Shaping an antibody Fv against sporulation protein YabP

The starting design is an antibody Fv that sits across several strands and neighboring loops of YabP, a sporulation protein from Lachnospiraceae. All structures and outcomes here are computed, so read every effect on binding as a prediction.

Target: MEEQRQRAKPHKVMLDKRAHAMISGVQEVVSFDEKEVILETEQGTLTIKGEDLKVSRLTVEQGEVDIGGRMDSFVYSESRGRKAQGESFLGRLFK

Starting design: VH: EVQLVESGGGLVQPGGSLRLSCAASGFNIKYANTHWVRQAPGKGLEWVASILALTGFTSYADSVKGRFTISADTSKNTAYLQMNSLRAEDTAVYYCARDNDNGVFYWGQGTLVTVSS VL: DIQMTQSPSSLSASVGDRVTITCRASQSVYNSLAWYQQKPGKAPKLLIYSASNLQSGVPSRFSGSRSGTDFTLTISSLQPEDFATYYCQQYYYAPYTFGQGTKVEIK

In silico complex, binder last:
């Protein structure tokens, strides 16, 4: 089956000094700019607001994203509900 | 399969310029961090520069900042290292490398840059 | 910048020996640390990522561990093909610095 992809790391956020975040369990990078990064995660849509935000690393099959800058808020909302099991932003990026 | 092929190395005089290319296949360079890492003869590995083309994020080692520029052309699936104002201490094998599926660096076989009179 | 101090710079060992190489980060890099093997004339090869995860295809005699900012690569029973130079690298944030390397030689 797609066990390697389905066993991507669970969603976690590590925030270091409000300046560096390591985020796992990311299914899609929806949008990004210097003030806002929007991610789809297994726990819902995560909106990160701040200043000088930069997406510095992307680890494709692990669904990991690193963000730098000054982070002001992390807000979850419900996902739009269109994602299929096993089809992540990583899978779509390889098409 | 994932492959990275470096080219553009050669002999150049101090103060000169070279442009290195890293042609990628088996993945889309837009969605992966691409790095240049160099190794002077008989010395260790030194990270030089990185790019994430998706977001435009770039970073450089202090030793090359202001002289080297990393870039990517996603339509050609190729990354570049423009090296200006070259010095003798820039003499090295230059590797192109990539983060991947499990946080793994894939490496090319390298291209030699020699800076001498 | 995060400095990576690797020790020893070189060591001599016999086939079958247990070999331990350490790398210390000047500040926390969490688990964002990799170990590489390099043989003369070849590109480096990834052994360990995320401090302790064995890369696919790498023999199980290789292992990595972390204690705070101290990282260890262990080869449980050295084989002839393991004579090489080993590097650590932090990839927590740029500059993504390497240790200076450890050359493992035949005794």
């Amino acid at each position: 089956m797609e066990e390697q992809r389905q066993r991507a790391k669970p969603h976690k956020v590590m925030l270091d000094k409000r300046a560096h975040a390591m985020i796992s369990g990311v299914q899609e990078v929806v949008s990004f700019d210097e003030k806002e990064v929007i991610l789809e995660t297994e726990q819902g849509t995560l909106t990160i607001k701040g200043e000088d935000l930069k997406v510095s690393r992307l680890t494709v099959e692990q669904g990991e994203v690193d963000i730098g800058g000054r982070m002001d808020s992390f807000v979850y909302s419900e996902s739009r509900g269109r994602k299929a099991q096993g089809e992540s932003f990583l899978g779509r990026l390889f098409k | 399969e994932v492959q990275l092929v470096e080219s553009g190395g050669g002999l150049v005089q101090p103060g000169g310029s070279l442009r290195l290319s890293c042609a990628a296949s088996g993945f889309n360079i837009k969605y992966a961090n691409t790095h240049w890492v160099r190794q002077a003869p008989g010395k260790g590995l030194e990270w030089v520069a990185s790019i994430l083309a998706l977001t435009g994020f770039t970073s450089y080692a202090d030793s090359v900042k202001g002289r080297f520029t990393i870039s990517a052309d996603t339509s050609k699936n190729t990354a570049y290292l423009q090296m200006n104002s070259l010095r003798a201490e820039d003499t090295a094998v230059y590797y192109c490398a990539r983060d991947n599926d499990n946080g793994v660096f894939y490496w090319g076989q390298g291209t030699l840059v020699t800076v001498s009179s | 910048d995060i400095q990576m101090t690797q020790s020893p710079s070189s060591l001599s060992a016999s086939v079958g020996d247990r070999v331990t190489i350490t790398c210390r980060a000047s500040q926390s890099v969490y688990n964002s640390l990799a170990w590489y093997q390099q043989k003369p004339g070849k590109a480096p090869k990834l052994l360990i990522y995320s401090a302790s995860n064995l890369q696919s295809g790498v023999p199980s005699r290789f292992s990595g561990s972390r204690s705070g900012t101290d990282f260890t690569l262990t080869i449980s029973s050295l084989q002839p093909e393991d004579f090489a130079t080993y590097y650590c690298q932090q990839y927590y944030y740029a500059p993504y610095t390497f240790g200076q390397g450890t050359k493992v030689e035949i005794k």

Numbering runs sequentially along each chain. Binder residues are marked VH or VL, and unmarked residues belong to the target. VH Asn33 and Thr55 hydrogen-bond to the target backbone between Val55 and Leu58, while VH Asp99 forms a salt bridge with Arg57. VL Tyr30 and Tyr92 lie against the patch around Met14 and Asp16. Each round is compared with the working design, the best so far.

What do VL Y92S and Y96S do? The pair underperforms in silico. In CDR-L3, VL Tyr92 covers Met14, His20 and Met22 and hydrogen-bonds to Asp16 and His20, whereas serine only grazes the surface. VL Tyr96 has little contact to lose, so the missing ring at 92 is the likelier cause.

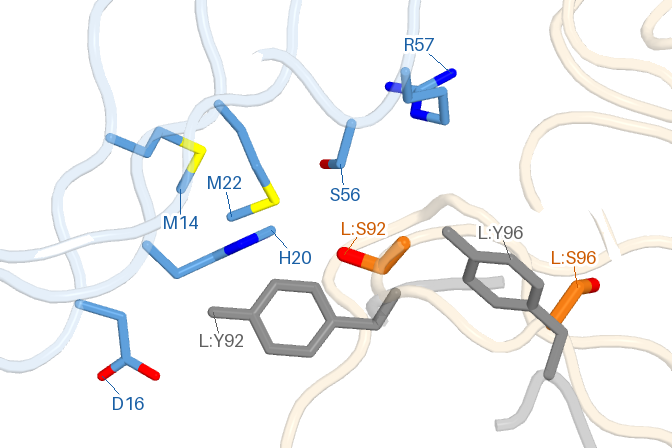
VL Y92S and Y96S near target Met14, Asp16, His20 and Arg57, with old side chains gray, new ones orange and target residues blue. In every panel, a dashed line is a polar contact in that particular model; the text counts only contacts that most of the models share.

How do VL Y30S and Y92K fare? They underperform in silico. Serine in CDR-L1 gives up the contacts with Met14 and Asp16, and VL Lys92 merely brushes Asp16. An opposite charge apparently cannot make up for two aromatic rings.

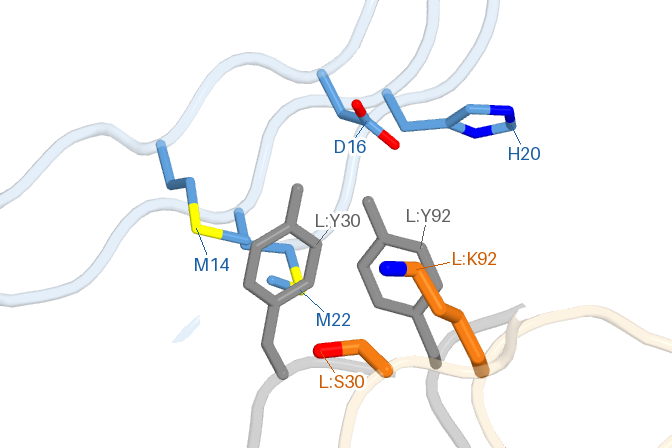
VL Y92K and Y30S beside target Met14, Asp16, His20 and Met22.

What follows from VH G103K with VL Y30F? This variant outperforms in silico and becomes the working design. Where glycine in CDR-H3 hardly reaches Thr59, VH Lys103 lies along Arg57, Thr59 and Glu64, forms salt bridges with Glu64 and Asp66, and bonds to Arg57 through its backbone. VL Phe30 keeps its packing but drops the hydrogen bond to Asp16. The new charge pairing plausibly drives the gain, though the two replacements arrive together.

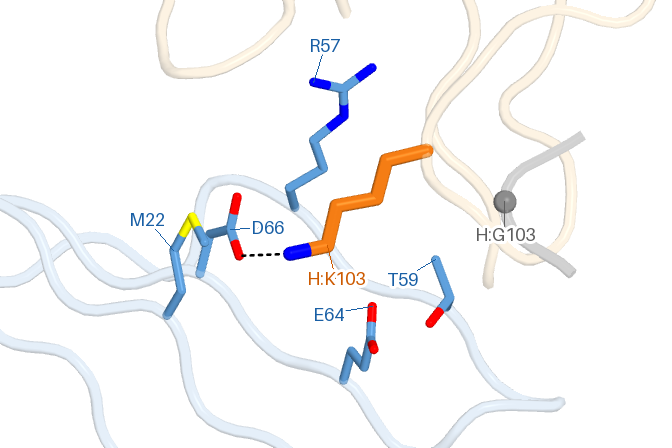
VH G103K among target Arg57, Thr59, Glu64 and Asp66.

And VL Y92M with Y93W? The result underperforms in silico by a wide margin. VL Trp93 adds contact with Asp16, but VL Met92 retains only Met14 and loses both of tyrosine's hydrogen bonds. Hydrophobic bulk alone seems a poor match for this partly polar patch.

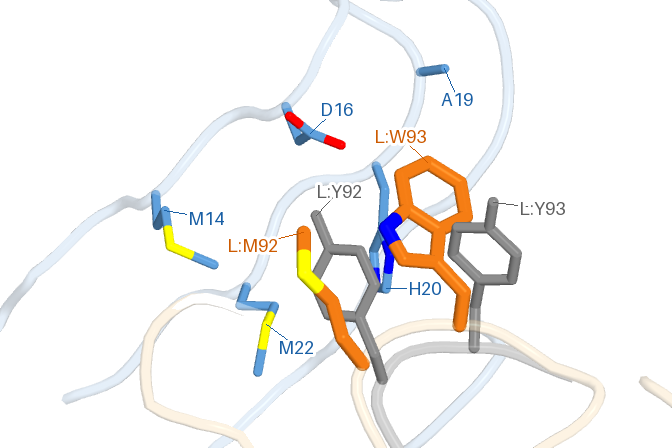
VL Y92M and Y93W near target Met14, Asp16, His20 and Met22.

Where do VH L54W and N102D lead? They underperform badly in silico, and the model cannot place the Fv reliably. VH Leu54 in CDR-H2 only skims Phe32 and Leu58, and VH Asn102 has no stable contact. Tryptophan may be too large, but without a trustworthy pose that is a guess.

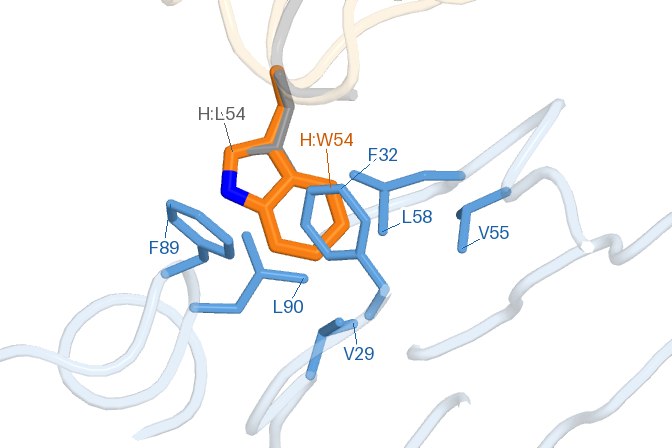
VH L54W, overlaid on the earlier design's pose, near target Phe32, Leu58 and Phe89.

What about VH L54I and D101G? In silico, the pair underperforms heavily. Isoleucine touches as lightly as leucine. Glycine removes an acid near the like-charged Glu61, but also its packing against Glu61 and Gln62, and VH Lys103 loses its hold on Arg57. A more flexible CDR-H3 could be responsible.

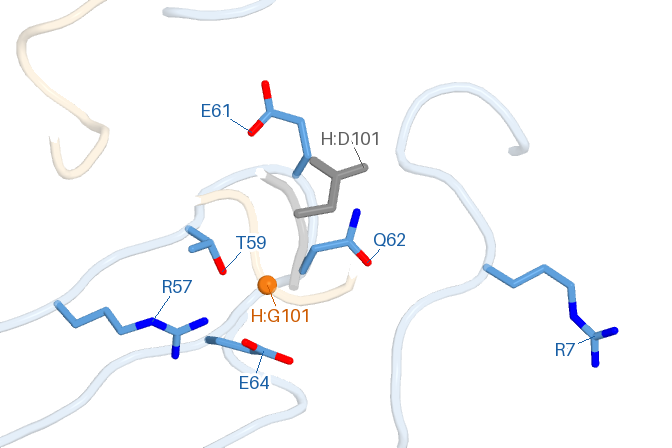
VH D101G near target Arg57, Thr59, Glu61 and Gln62.

How does the trio VH L54A, T55A and K103Y perform? It underperforms severely in silico, with no dependable pose. Alanine lacks the hydroxyl with which VH Thr55 bonds to the Val55 backbone, and tyrosine lacks the charge that pairs with Glu64 and Asp66. Either loss could matter.

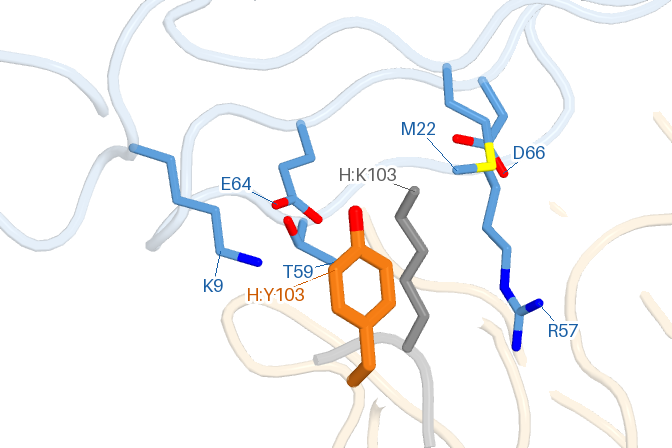
VH K103Y, overlaid on the earlier design's pose, near target Arg57, Glu64 and Asp66.

What comes of VH T55Y and VL Y91W? They too underperform greatly in silico, leaving the placement uncertain. VH Thr55 fits against Phe32 and Val55, and VL Tyr91 makes a backbone hydrogen bond to Arg57. Larger rings might crowd either site.

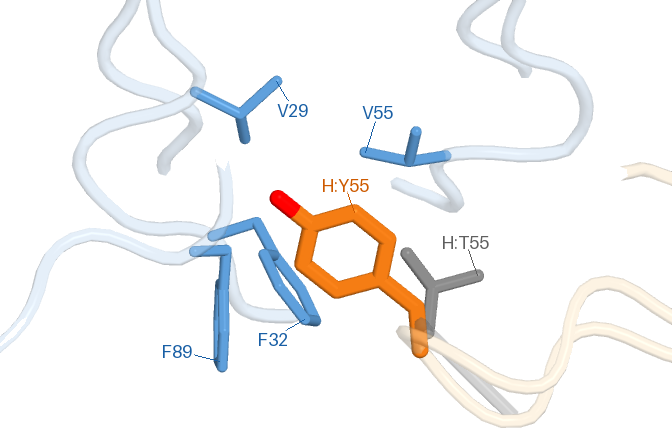
VH T55Y, overlaid on the earlier design's pose, beside target Phe32 and Val55.

What is the effect of VH D99E and D101L? The variant underperforms markedly in silico. VH Glu99 keeps the salt bridge to Arg57, and VH Leu101 still touches Glu61 but leaves Gln62. VH Lys103 loses its backbone bond to Arg57 and sits near that residue's positive charge, suggesting an unfavorable shift in the loop.

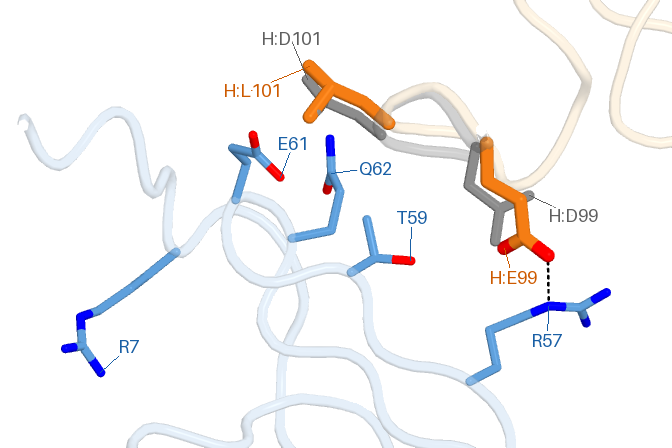
VH D101L and D99E near target Arg57, Glu61 and Gln62.

How do VH N33T and L54F compare? They roughly match the working design in silico and are not kept. VH Phe54 reaches a hydrophobic cluster of Val29, Phe32, Leu58 and Phe89. In CDR-H1, threonine keeps the bond to the Ser56 backbone but loses the bond to Leu58 and contact with Arg57. Gain and loss may cancel.

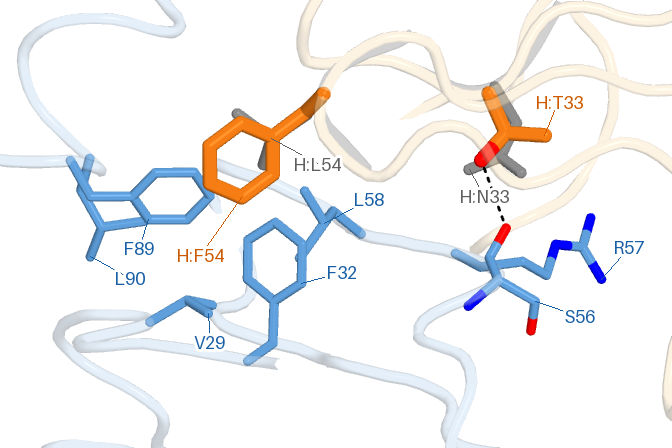
VH L54F and N33T near target Val29, Phe32, Ser56, Leu58 and Phe89.

What happens with VH Y31M and F105E? They underperform sharply in silico. Methionine trades contact with Leu93 for Val60, while glutamate loses phenylalanine's faint contact with Arg57. VH Asn33 and Lys103 both stop packing against Arg57, so VH Phe105 may support the interface indirectly.

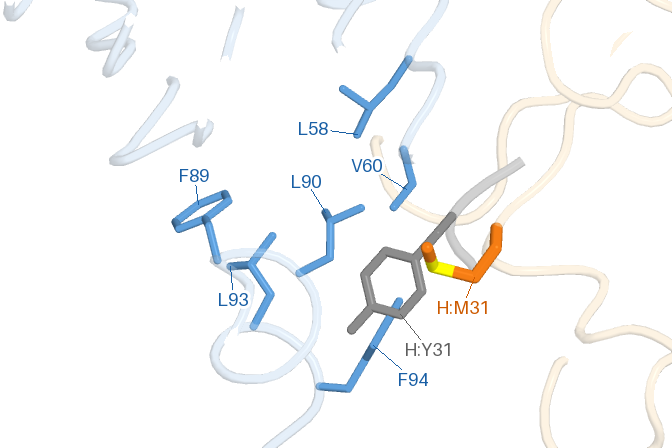
VH Y31M near target Val60, Leu90 and Leu93.

And VH N102D with VL Y91F? This pair underperforms in silico. VH Asp102 gains a salt bridge with Lys9, but the backbone bonds from VL position 91 and VH Lys103 to Arg57 disappear, as does the lysine's bridge to Glu64. One new charge pair seems insufficient compensation.

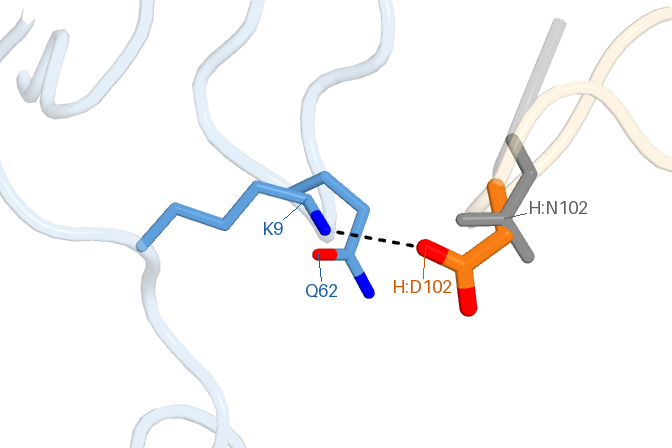
VH N102D near target Lys9 and Gln62.

Where do VH T55E and VL F30Y leave the design? It underperforms steeply in silico, and no convincing pose emerges. VL Tyr30 is tolerated in the starting design, so suspicion falls on glutamate, which puts a charge where threonine meets the hydrophobic Phe32 and Val55.

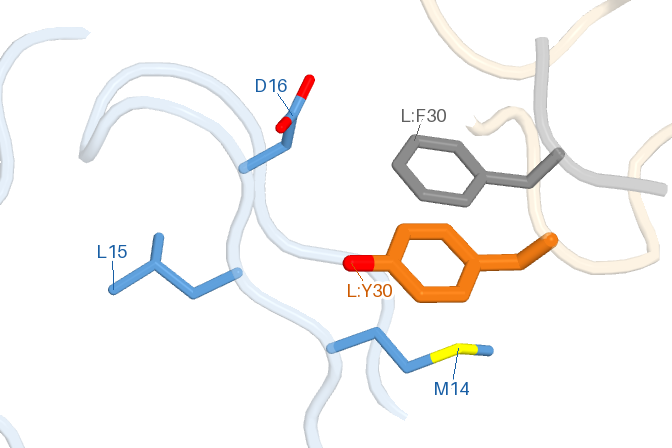
VL F30Y beside target Met14, Leu15 and Asp16.

What do VH D99Y, VH N100H and VL S32K bring? Together they underperform by a large margin in silico. VH Tyr99 reduces the Arg57 salt bridge to a hydrogen bond, and VL Lys32 reaches Met22 but brings positive charge near Arg57. VH His100 gains contact with Glu61, while VH Lys103 slips off Arg57. Poorer charge matching around the arginine is a plausible explanation.

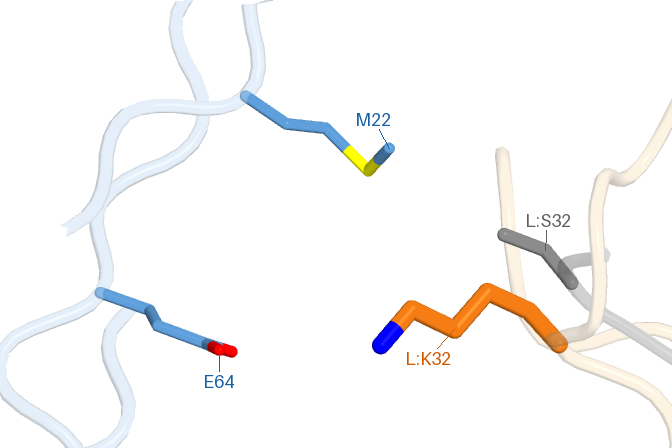
VL S32K near target Met22 and Glu64.

How do VH A53P and R98K turn out? They outperform in silico, and both join the working design. Neither position touches the target steadily before or after, so contacts do not explain the gain. Proline might stiffen CDR-H2 in a useful shape.

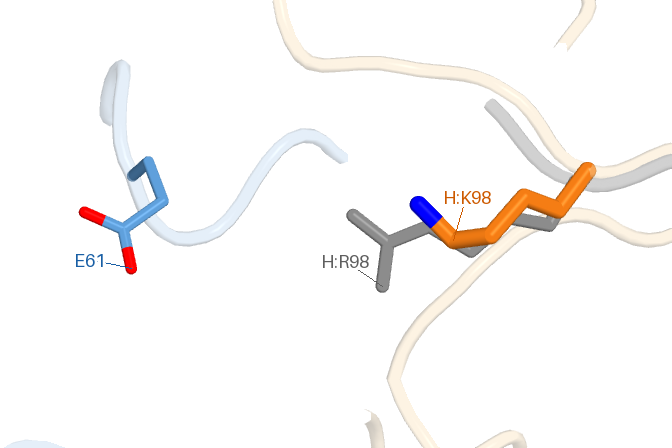
VH R98K with target Glu61.

What about VH K103R with VL F30Y? The variant is about level in silico, so the working design stands. Arginine preserves both salt bridges and adds a hydrogen bond to Thr59, but lies near the like-charged Arg57. VL Tyr30 keeps contact with Met14 alone. Either basic residue appears to suit VH position 103.

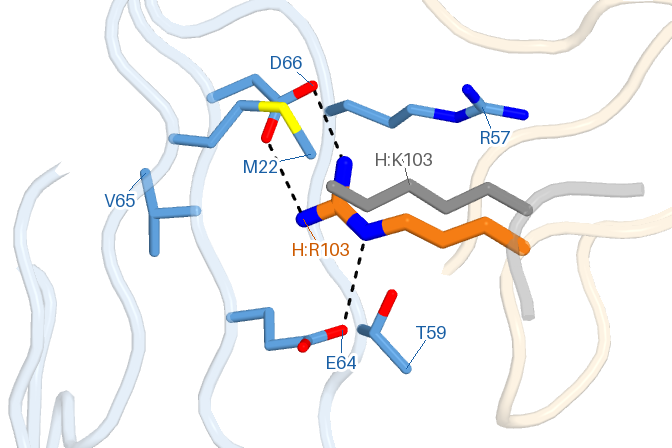
VH K103R among target Arg57, Thr59, Glu64 and Asp66.

What results from VL F30R and Y92H? They underperform strongly in silico. VL Arg30 touches Met14 but forms no salt bridge with Asp16, and VL His92 scarcely reaches the methionines. VL Tyr93 picks up a hydrogen bond to Asp16, which apparently cannot offset the lost packing.

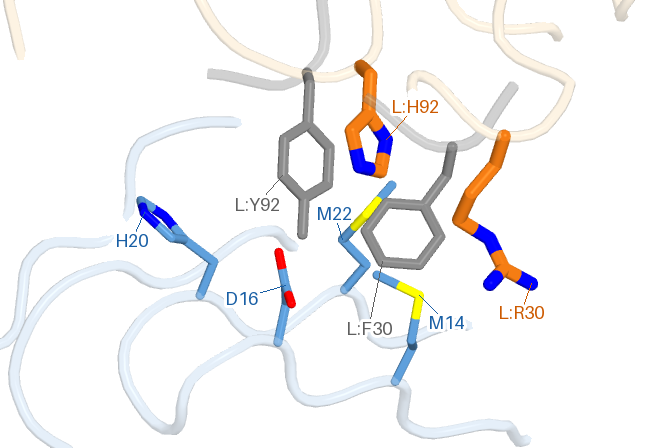
VL Y92H and F30R beside target Met14, Asp16, His20 and Met22.

How do VH N100G, VL Y91L and VL Y93P fare? They outperform in silico and are carried forward. VH Gly100 makes a backbone hydrogen bond to Arg57, where asparagine only brushed Thr59. VL Leu91 and Pro93 give up contacts with Arg57 and His20, respectively. VH Lys98 now pairs with Glu61 and VH Asp101 bonds to Thr59, although VH Lys103 loses several contacts. Glycine may let CDR-H3 settle differently, but no replacement can be credited alone.

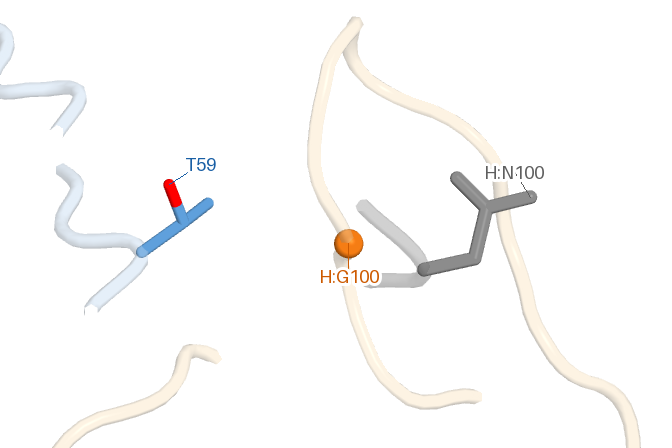
VH N100G near target Thr59.

That variant is the best overall, far outperforming the start in silico with a confidently modeled interface. It carries VH A53P, R98K, N100G and G103K, and VL Y30F, Y91L and Y93P.

Final design: VH: EVQLVESGGGLVQPGGSLRLSCAASGFNIKYANTHWVRQAPGKGLEWVASILPLTGFTSYADSVKGRFTISADTSKNTAYLQMNSLRAEDTAVYYCAKDGDNKVFYWGQGTLVTVSS VL: DIQMTQSPSSLSASVGDRVTITCRASQSVFNSLAWYQQKPGKAPKLLIYSASNLQSGVPSRFSGSRSGTDFTLTISSLQPEDFATYYCQQLYPAPYTFGQGTKVEIK

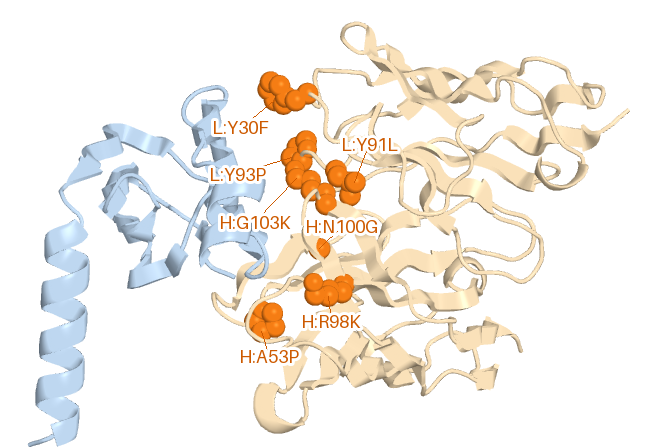
The final complex, with the target pale blue, the binder pale orange and side chains that differ from the start as orange spheres.

What does YabP want from a binder? Along Val55 to Leu58, the predictions favor compact polar side chains that bond to the target backbone, VH Asn33 and Thr55, with VH Leu52 and Phe57 packing alongside. In CDR-H3 they favor VH Asp99 against Arg57, a basic residue at VH 103 facing Asp66, and VH Asp101 despite its acidic neighbors. VH Gly100 and Lys98 complete that network. The patch of Met14, Asp16, His20 and Met22 is best served in these models by an aromatic ring at VL 30 and tyrosine at VL 92.

The predictions disfavor giving up VL Tyr92, putting alanine, tyrosine or glutamate at VH 55, and trading established contacts around Arg57 for new ones at the rim. Every round combines replacements, so each of these preferences remains an inference.